# A minibinder against a DUF1643 domain-containing protein from Actinomycetes

Target sequence: MQASDQRILCAILLNPPLRPAEATISHRNLIVALPLTGCSRLKIANLVDLPSKDQVELASLEVTEQDLARSRPLLSAAIEDADEVLFAWGTKKLAGTSGRLLDEQAKWMRSLVKPSQRVWMVGGTPRHPSRWRQFVGPEKQRVTGPTFEARLAKVLTNHDLNGPCQEALGNQPVIPMSRRP

Starting binder: DDDDSEANRRFVRDLERALEAAAEDPSKPITIPSADGKHLITVYATAHPYKPGRYYYTFEAVRRPN

This is the structural model for those sequences.
């Protein structure tokens, strides 16, 4: 594949933001990641097109199969159009039926990723972009570097979903509670 | 960390204004430059599927021509 100004990165998030401030944080962090993946165009797709303030509110909204079905054509088109994919829908497991349906949606979405596409993750899990600065921040002390970009570059890795399971994908690290906000 | 640079603070304000403007007229997506000027950011607003008057956002970004 030729690296060019036309390479498209599709970032897959959980659901749309409801508030401008939350949209700003995620977008800013995705823009930092974009050139680190070698891509020049960013497109965002969501596992479910149902906005919320956060994952807790989303779980309480009782996500339905119809909500998920509404997003599937957009997800399929976005992944088909992309050169590379970034998994970023979050690592917190939602409770109840909403959580089960979202897990099934993520599994279905993963099945659409083509062998030719690299899959990117921060810290080897589908960590949400709003959590990236905390993940590599000084309080966590996981990663050294003078800037957010430098620290992000050390933990933004690509993964071959059709090859051997990489350490971060197959053996998720146990994150100590003192390192989580 | 360059989170607090003047350029980044301007970008955050511009993005927040763009999100609000896109919500006021969802048929007209709003495009702004990124903080370092290297990307064009297009903001889309979509009506909430269940709550009248509420909206959600998405965006695209593309490297500026140069």
């Amino acid at each position: 594949m030729q690296a060019s100004d036309q390479r498209i990165l599709c970032a897959i998030l959980l659901n749309p933001p409801l508030r401008p401030a939350e949209a700003t944080i995620s977008h800013r962090n995705l823009i930092v990641a974009l050139p680190l993946t070698g891509c020049s165009r960013l497109k965002i797709a969501n596992l479910v097109d149902l906005p919320s303030k956060d994952q807790v509110e989303l779980a309480s909204l009782e996500v339905t199969e119809q909500d998920l079905a509404r997003s599937r054509p957009l997800l399929s088109a976005a992944i088909e159009d992309a050169d590379e994919v970034l998994f970023a829908w979050g690592t917190k497991k939602l409770a109840g039926t909403s959580g089960r349906l979202l897990d099934e949606q993520a599994k279905w979405m993963r099945s659409l990723v083509k062998p030719s596409q690299r899959v990117w993750m921060v810290g080897g899990t589908p960590r949400h972009p709003s959590r990236w600065r905390q993940f590599v921040g000084p309080e966590k002390q996981r990663v050294t570097g003078p800037t957010f970009e430098a620290r992000l570059a050390k933990v933004l890795t690509n993964h071959d979903l059709n090859g051997p399971c990489q350490e971060a994908l197959g053996n998720q690290p146990v994150i100590p509670m003192s390192r989580r906000p | 960390d360059d989170d607090d640079s003047e350029a980044n603070r301007r970008f955050v304000r511009d993005l927040e204004r763009a999100l609000e403007a896109a919500a006021e007229d969802p048929s007209k997506p709003i495009t702004i430059p990124s903080a370092d000027g290297k990307h064009l950011i297009t903001v889309y607003a979509t009506a909430h599927p269940y709550k009248p008057g509420r909206y959600y956002y998405t965006f695209e970004a593309v490297r500026r021509p140069n």

All structures and outcomes described here are computed predictions, not experimental measurements.

## The third strand and the target's Leu42

The first step, F59A + A61E, is predicted to bind far worse than the starting design. In the binder's third strand, Phe59 lies against the target's Ala23 and His27, whereas alanine only grazes target Ile44. Glu61 forms a salt bridge with target Arg41 but loses the packing and backbone hydrogen bond that Ala61 makes with target Leu42. Either loss could be responsible, and neither swap is kept.

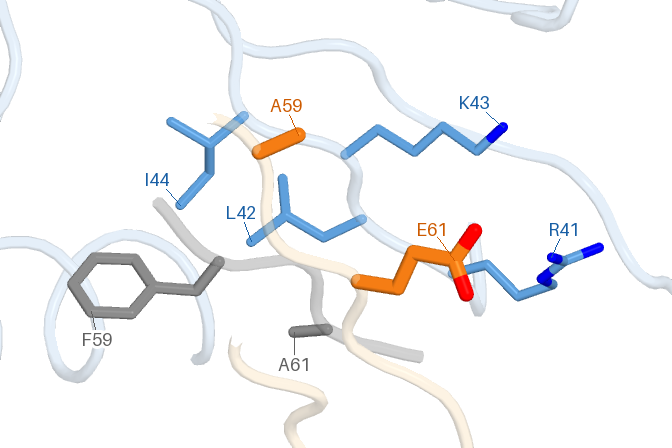
F59A + A61E near target Arg41, Leu42, Lys43 and Ile44, with the old binder laid onto the new pose; in all close-ups, old side chains are gray, new ones orange and target residues blue. Dashes in these pictures mark polar contacts in a single prediction; the text follows the consensus of the predictions, so the two can differ.

With A61F alone, the binder is predicted to bind better. Phe61 keeps both interactions with target Leu42 and also reaches His27 and Ile31 on a target helix. The ring probably fills a largely nonpolar space that a methyl group leaves open. This becomes the best design so far.

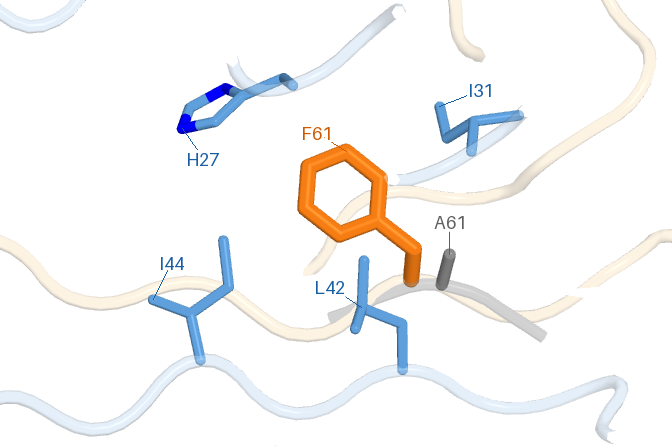
A61F beside target His27, Ile31, Leu42 and Ile44.

## The second strand and its neighbours

Next, H39D + T58N is predicted to bind much worse and is set aside. The binder's His39, in the second strand, rests on target Ile31, while aspartate finds no stable partner and the pose shifts. Asn58, like the threonine before it, has little contact with the target. A carboxylate is a poor match for isoleucine, although this step cannot separate the two swaps.

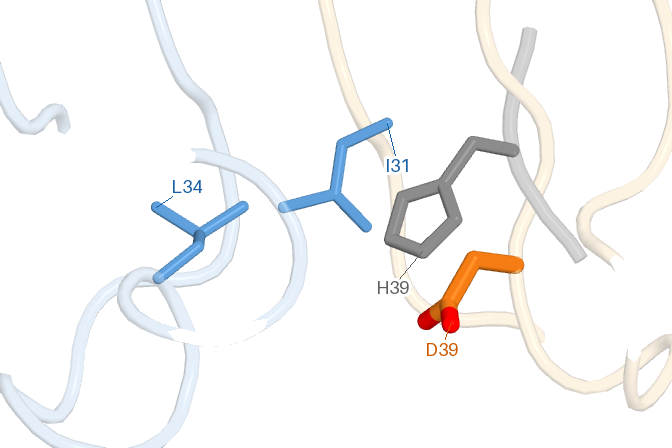
H39D near target Ile31 and Leu34.

The single swap Y50S is also predicted to bind far worse. The binder's Tyr50 packs against target Leu50 and Asp67 and hydrogen bonds to the latter. Serine retains a hydroxyl but makes no lasting contact, presumably because it is too short, so tyrosine stays.

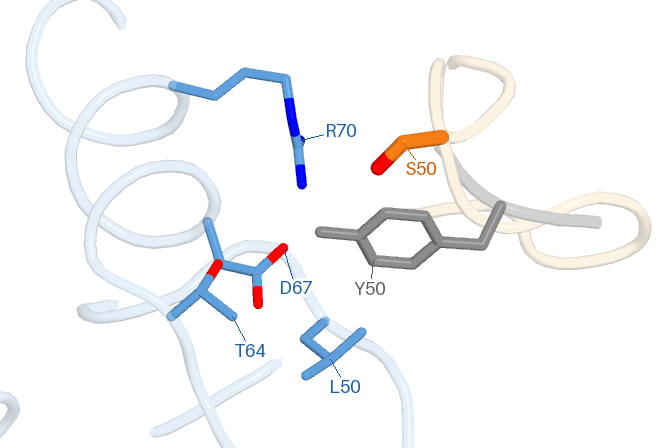
Y50S with target Leu50, Thr64, Asp67 and Arg70.

H48W + F59L yields a binder predicted to bind much worse, and the pair is dropped. Trp48 adds target Leu50 to the Pro51 contact made by His48. Leu59, however, retains only target His27, losing Phe59's contact with Pro20 and its backbone hydrogen bond to Ile44. The pose moves, and binder Tyr50 no longer hydrogen bonds to target Asp67. The wider reach of tryptophan apparently cannot offset these losses.

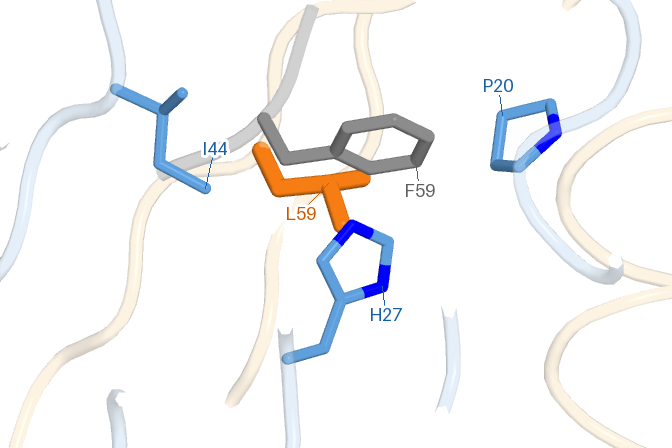
F59L near target Pro20, His27 and Ile44.

## The binder's helix and the strand edges

R10E is predicted to bind about as well as the best design so far and is not adopted at this step. Neither arginine nor glutamate at this position in the binder's helix holds a contact with the target, which probably explains why the charge reversal matters so little.

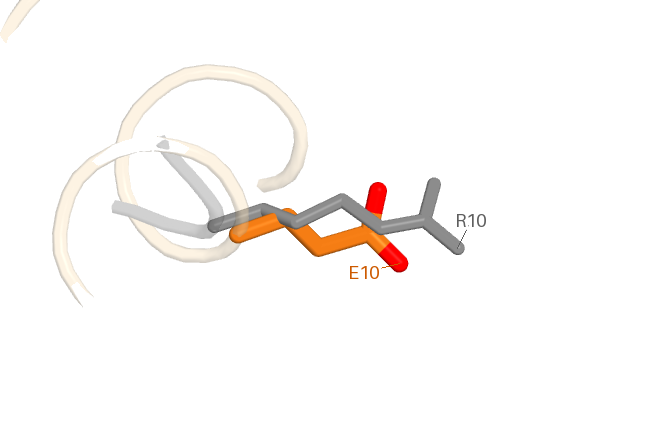
R10E, with no target residue close enough to be drawn.

The pair H39K + R63L is predicted to bind far worse and is not retained. Lys39 touches target Pro35 instead of Ile31. Leu63, near the end of the third strand, still meets target Ser40 but lacks Arg63's backbone hydrogen bond to it. In the shifted pose, binder Asp1 gains a salt bridge to target Arg151, but binder Tyr50 no longer packs against target Leu50 and Asp67.

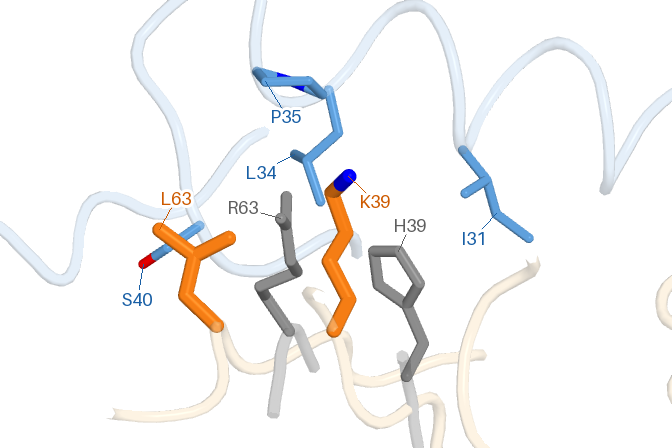
H39K + R63L among target Ile31, Leu34, Pro35 and Ser40.

After Y56I + Y57F, the design is predicted to bind much worse, so both tyrosines stay. The binder's Tyr56 spans Pro16, Asp49 and Pro51 in the target's loops, and isoleucine holds none of them as the pose shifts. Phe57 preserves Tyr57's contact with target Pro20. This points to position 56 as the likelier cause, though neither swap is tested alone.

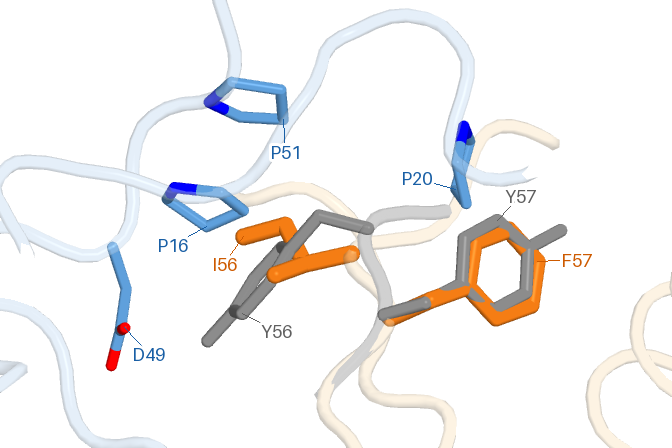
Y56I + Y57F with target Pro16, Pro20, Asp49 and Pro51.

N8L + E60F is predicted to bind far worse and is discarded. The binder's Asn8 hydrogen bonds to target Arg28, while its Glu60 forms a salt bridge with target Arg41 and lies against Lys43. Nonpolar side chains cannot reproduce those polar bonds, but the variant has no reliable pose, so its actual contacts are uncertain.

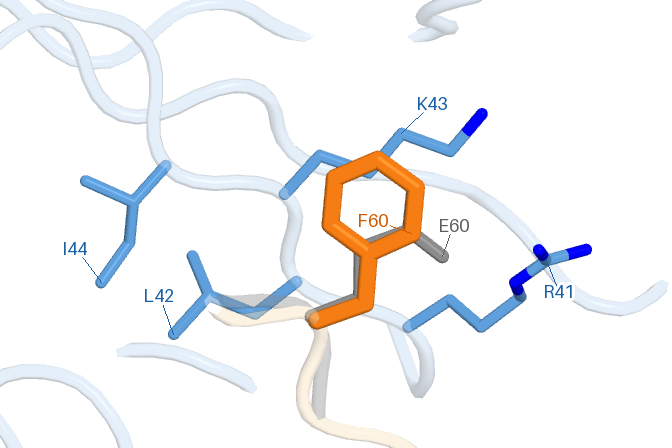
E60F near target Arg41, Leu42, Lys43 and Ile44, with the variant laid onto the earlier design's pose.

## Around the target's Ile31 and Ser40

Four swaps together, R10E + T58N + R63M + R64T, are predicted to bind better. Asn58 now hydrogen bonds to the backbone of target Ile44. Met63 keeps the packing and backbone bond with target Ser40 and adds Leu34, a natural partner for a flexible nonpolar chain. Binder positions 10 and 64 have no steady contact before or after. The gain plausibly comes from positions 58 and 63, but neither is isolated, and all four swaps pass into the best design so far.

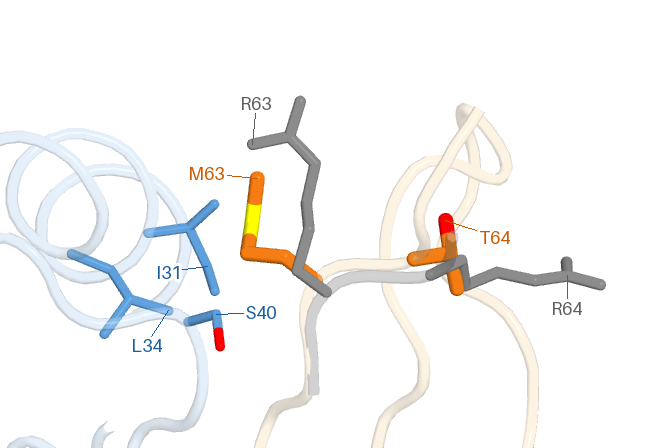
R63M + R64T near target Ile31, Leu34 and Ser40.

On this background, H39D alone is predicted to bind far worse, and histidine is kept. The swap removes the ring that rests on target Ile31, and the variant cannot be placed with confidence. Since Asn58 is present in both designs, the result suggests that aspartate also accounts for the earlier decline with H39D + T58N.

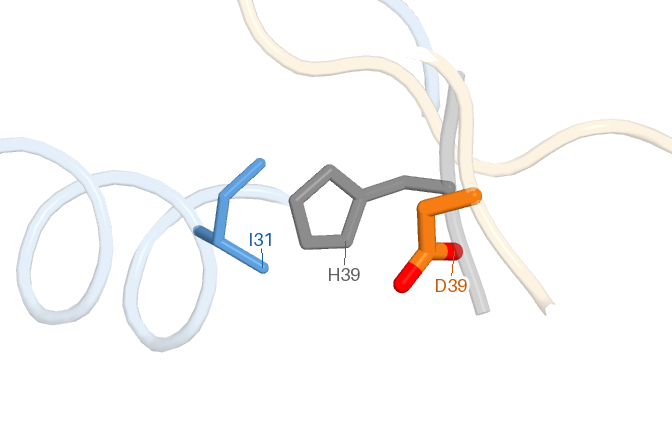
H39D beside target Ile31, with the variant laid onto the earlier design's pose.

L15V + F61G is predicted to bind much worse and is not carried forward. In the binder's helix, Leu15 contacts target Ala21, whereas valine just brushes Thr24. Gly61 preserves the backbone bond to target Leu42 but loses all packing against His27, Ile31 and Leu42. Strand pairing alone seems insufficient here, although the helix swap may contribute.

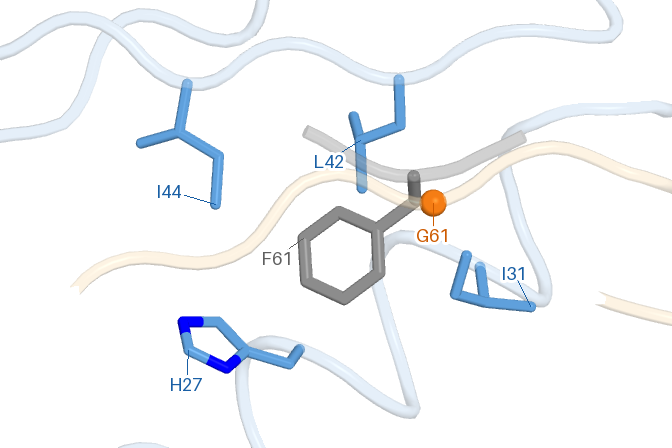
F61G with target His27, Ile31, Leu42 and Ile44.

## The target's loops and the strand pairing

The binder carrying L15S + Y50R is predicted to bind about equally well, leaving the best design so far unchanged. Ser15 loses the contact with target Ala21. Arg50 still packs against target Leu50, forms a salt bridge with Asp67, and hydrogen bonds to the target's backbone at Leu61 and Glu62. The pose shifts, and both hydrogen bonds to target Ile44 disappear. Unlike serine, arginine appears long enough to stand in for Tyr50, though gains and losses may be cancelling.

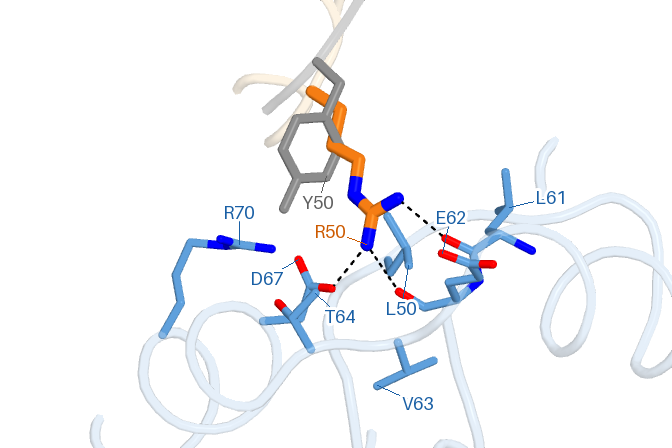
Y50R among target Leu50, Leu61, Glu62, Val63, Thr64, Asp67 and Arg70.

Y50S + F61A + M63R + T64R is predicted to bind far worse, and none of it is kept. Ser50 again has no stable partner. The other swaps restore starting residues: Ala61 gives up target His27 and Ile31, Arg63 gives up Leu34, and Arg64 remains out of contact. The backbone bonds to target Leu42 and Ser40 survive the shift in pose, again suggesting that side-chain packing is needed as well.

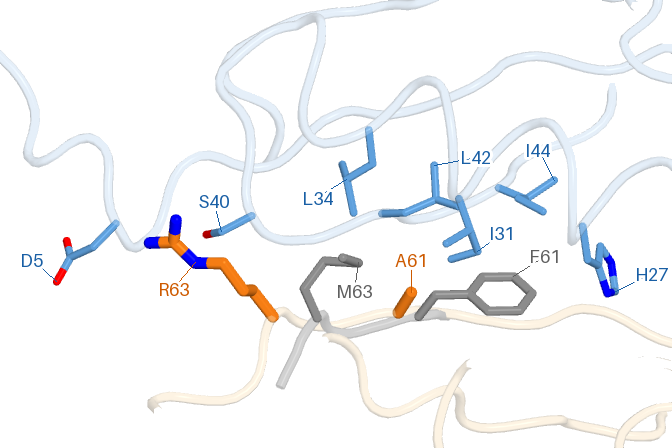
F61A + M63R near target His27, Ile31, Leu34, Ser40 and Leu42.

With Y56M, predicted binding is essentially unchanged, and tyrosine remains. Met56 holds target Asp49 and Pro51 but not Pro16, and binder Phe59 loses its backbone bond to target Ile44. An aromatic ring thus seems dispensable here. Methionine may reach the loop more easily than the shorter, branched isoleucine.

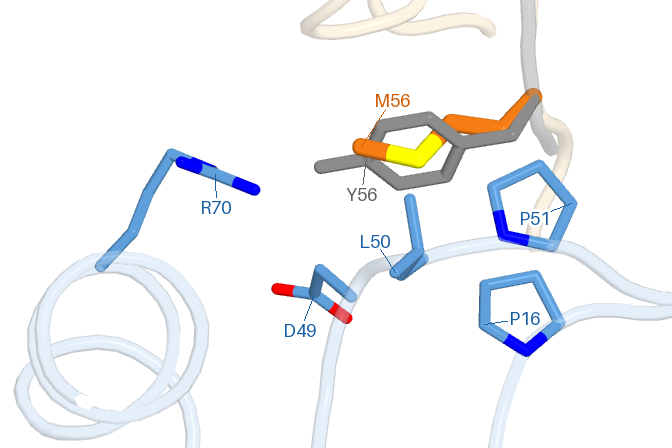
Y56M with target Pro16, Asp49, Leu50, Pro51 and Arg70.

## The helices and the adjoining strands

V12F + D14R + F61L + M63L is predicted to bind much worse and is left behind. Phe12 gains packing against target Thr24, Ile25 and Arg28, while binder position 14 stays clear of the target. Leu61 touches target Ile31 and Leu34, but its backbone bond moves from Leu42 to Ser40, and Leu63 loses steady contact. The strand appears to slip out of register, at a cost that the new helix contacts do not cover.

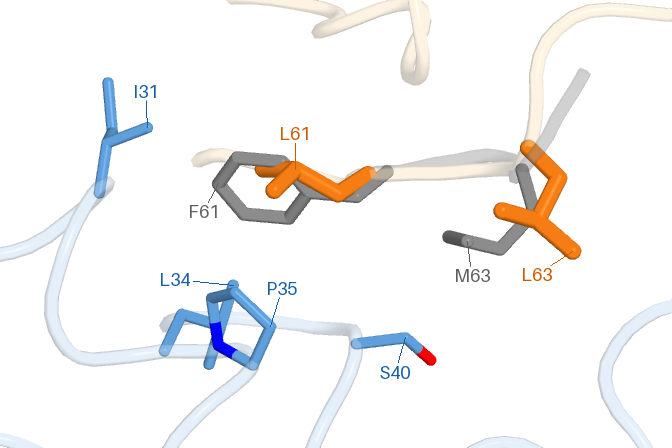
F61L + M63L near target Ile31, Leu34, Pro35 and Ser40, with the old binder laid onto the new pose.

L19I + P49E is predicted to bind far better, and both swaps are adopted. In the binder's helix, Ile19 keeps Leu19's contact with target Pro20 and adds His27. In the second strand, Glu49 loses Pro49's contact with target Arg70 and gains no stable replacement. The pose shifts, bringing the binder's Asp2, Asp3 and Asp4 to target Thr147, Phe148 and Arg133, respectively, the last through a salt bridge. Meanwhile, binder His39 leaves target Ile31, His48 leaves Pro51, and Tyr50 loses its hydrogen bond to Asp67. The local contacts hardly explain so large a gain, which may reflect the repositioning as a whole and cannot be assigned to either swap.

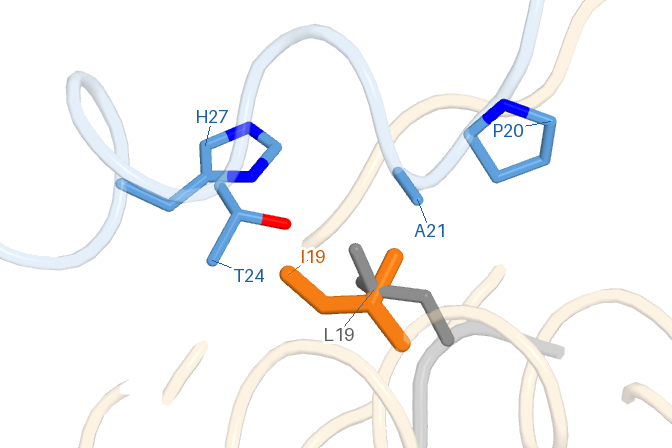
L19I near target Pro20, Ala21, Thr24 and His27, with the old binder laid onto the new pose.

## The complete interface

The best design overall carries R10E + L19I + P49E + T58N + A61F + R63M + R64T. It is predicted to bind far better than the start, with a confidently modelled interface.

Final binder: DDDDSEANREFVRDLERAIEAAAEDPSKPITIPSADGKHLITVYATAHEYKPGRYYYNFEFVMTPN

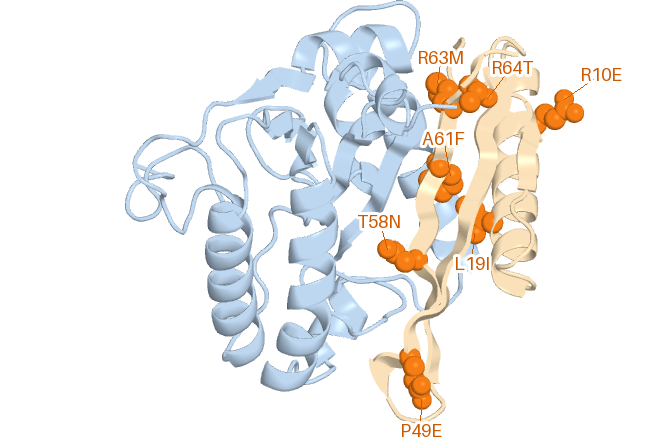
The final complex, with the target pale blue, the binder pale orange and side chains that differ from the start as orange spheres.

The predictions favor a binder whose third strand pairs with target Ser40 and Leu42 and whose side chains cover the adjacent helix. The clearest preference is for a large aromatic residue at binder position 61, against target His27, Ile31 and Leu42. Phe59, Met63 and the helix residues Leu15 and Ile19 extend this nonpolar surface. Binder positions 50 and 56 appear to need long side chains that reach the target's loop around Leu50: tyrosine or perhaps arginine at 50, and tyrosine or methionine at 56.

Polar groups complete the modelled interface, although their individual contributions are untested. Binder Asn58 meets the backbone of target Ile44, Glu60 pairs with target Arg41, and the acidic N-terminus meets target Arg133 and Arg151. The predictions argue against aspartate at binder position 39 and serine at 50. Evidence from combined swaps also discourages shrinking Phe59 or Phe61, placing isoleucine at 56 or leucine at 63, and making both Asn8 and Glu60 nonpolar.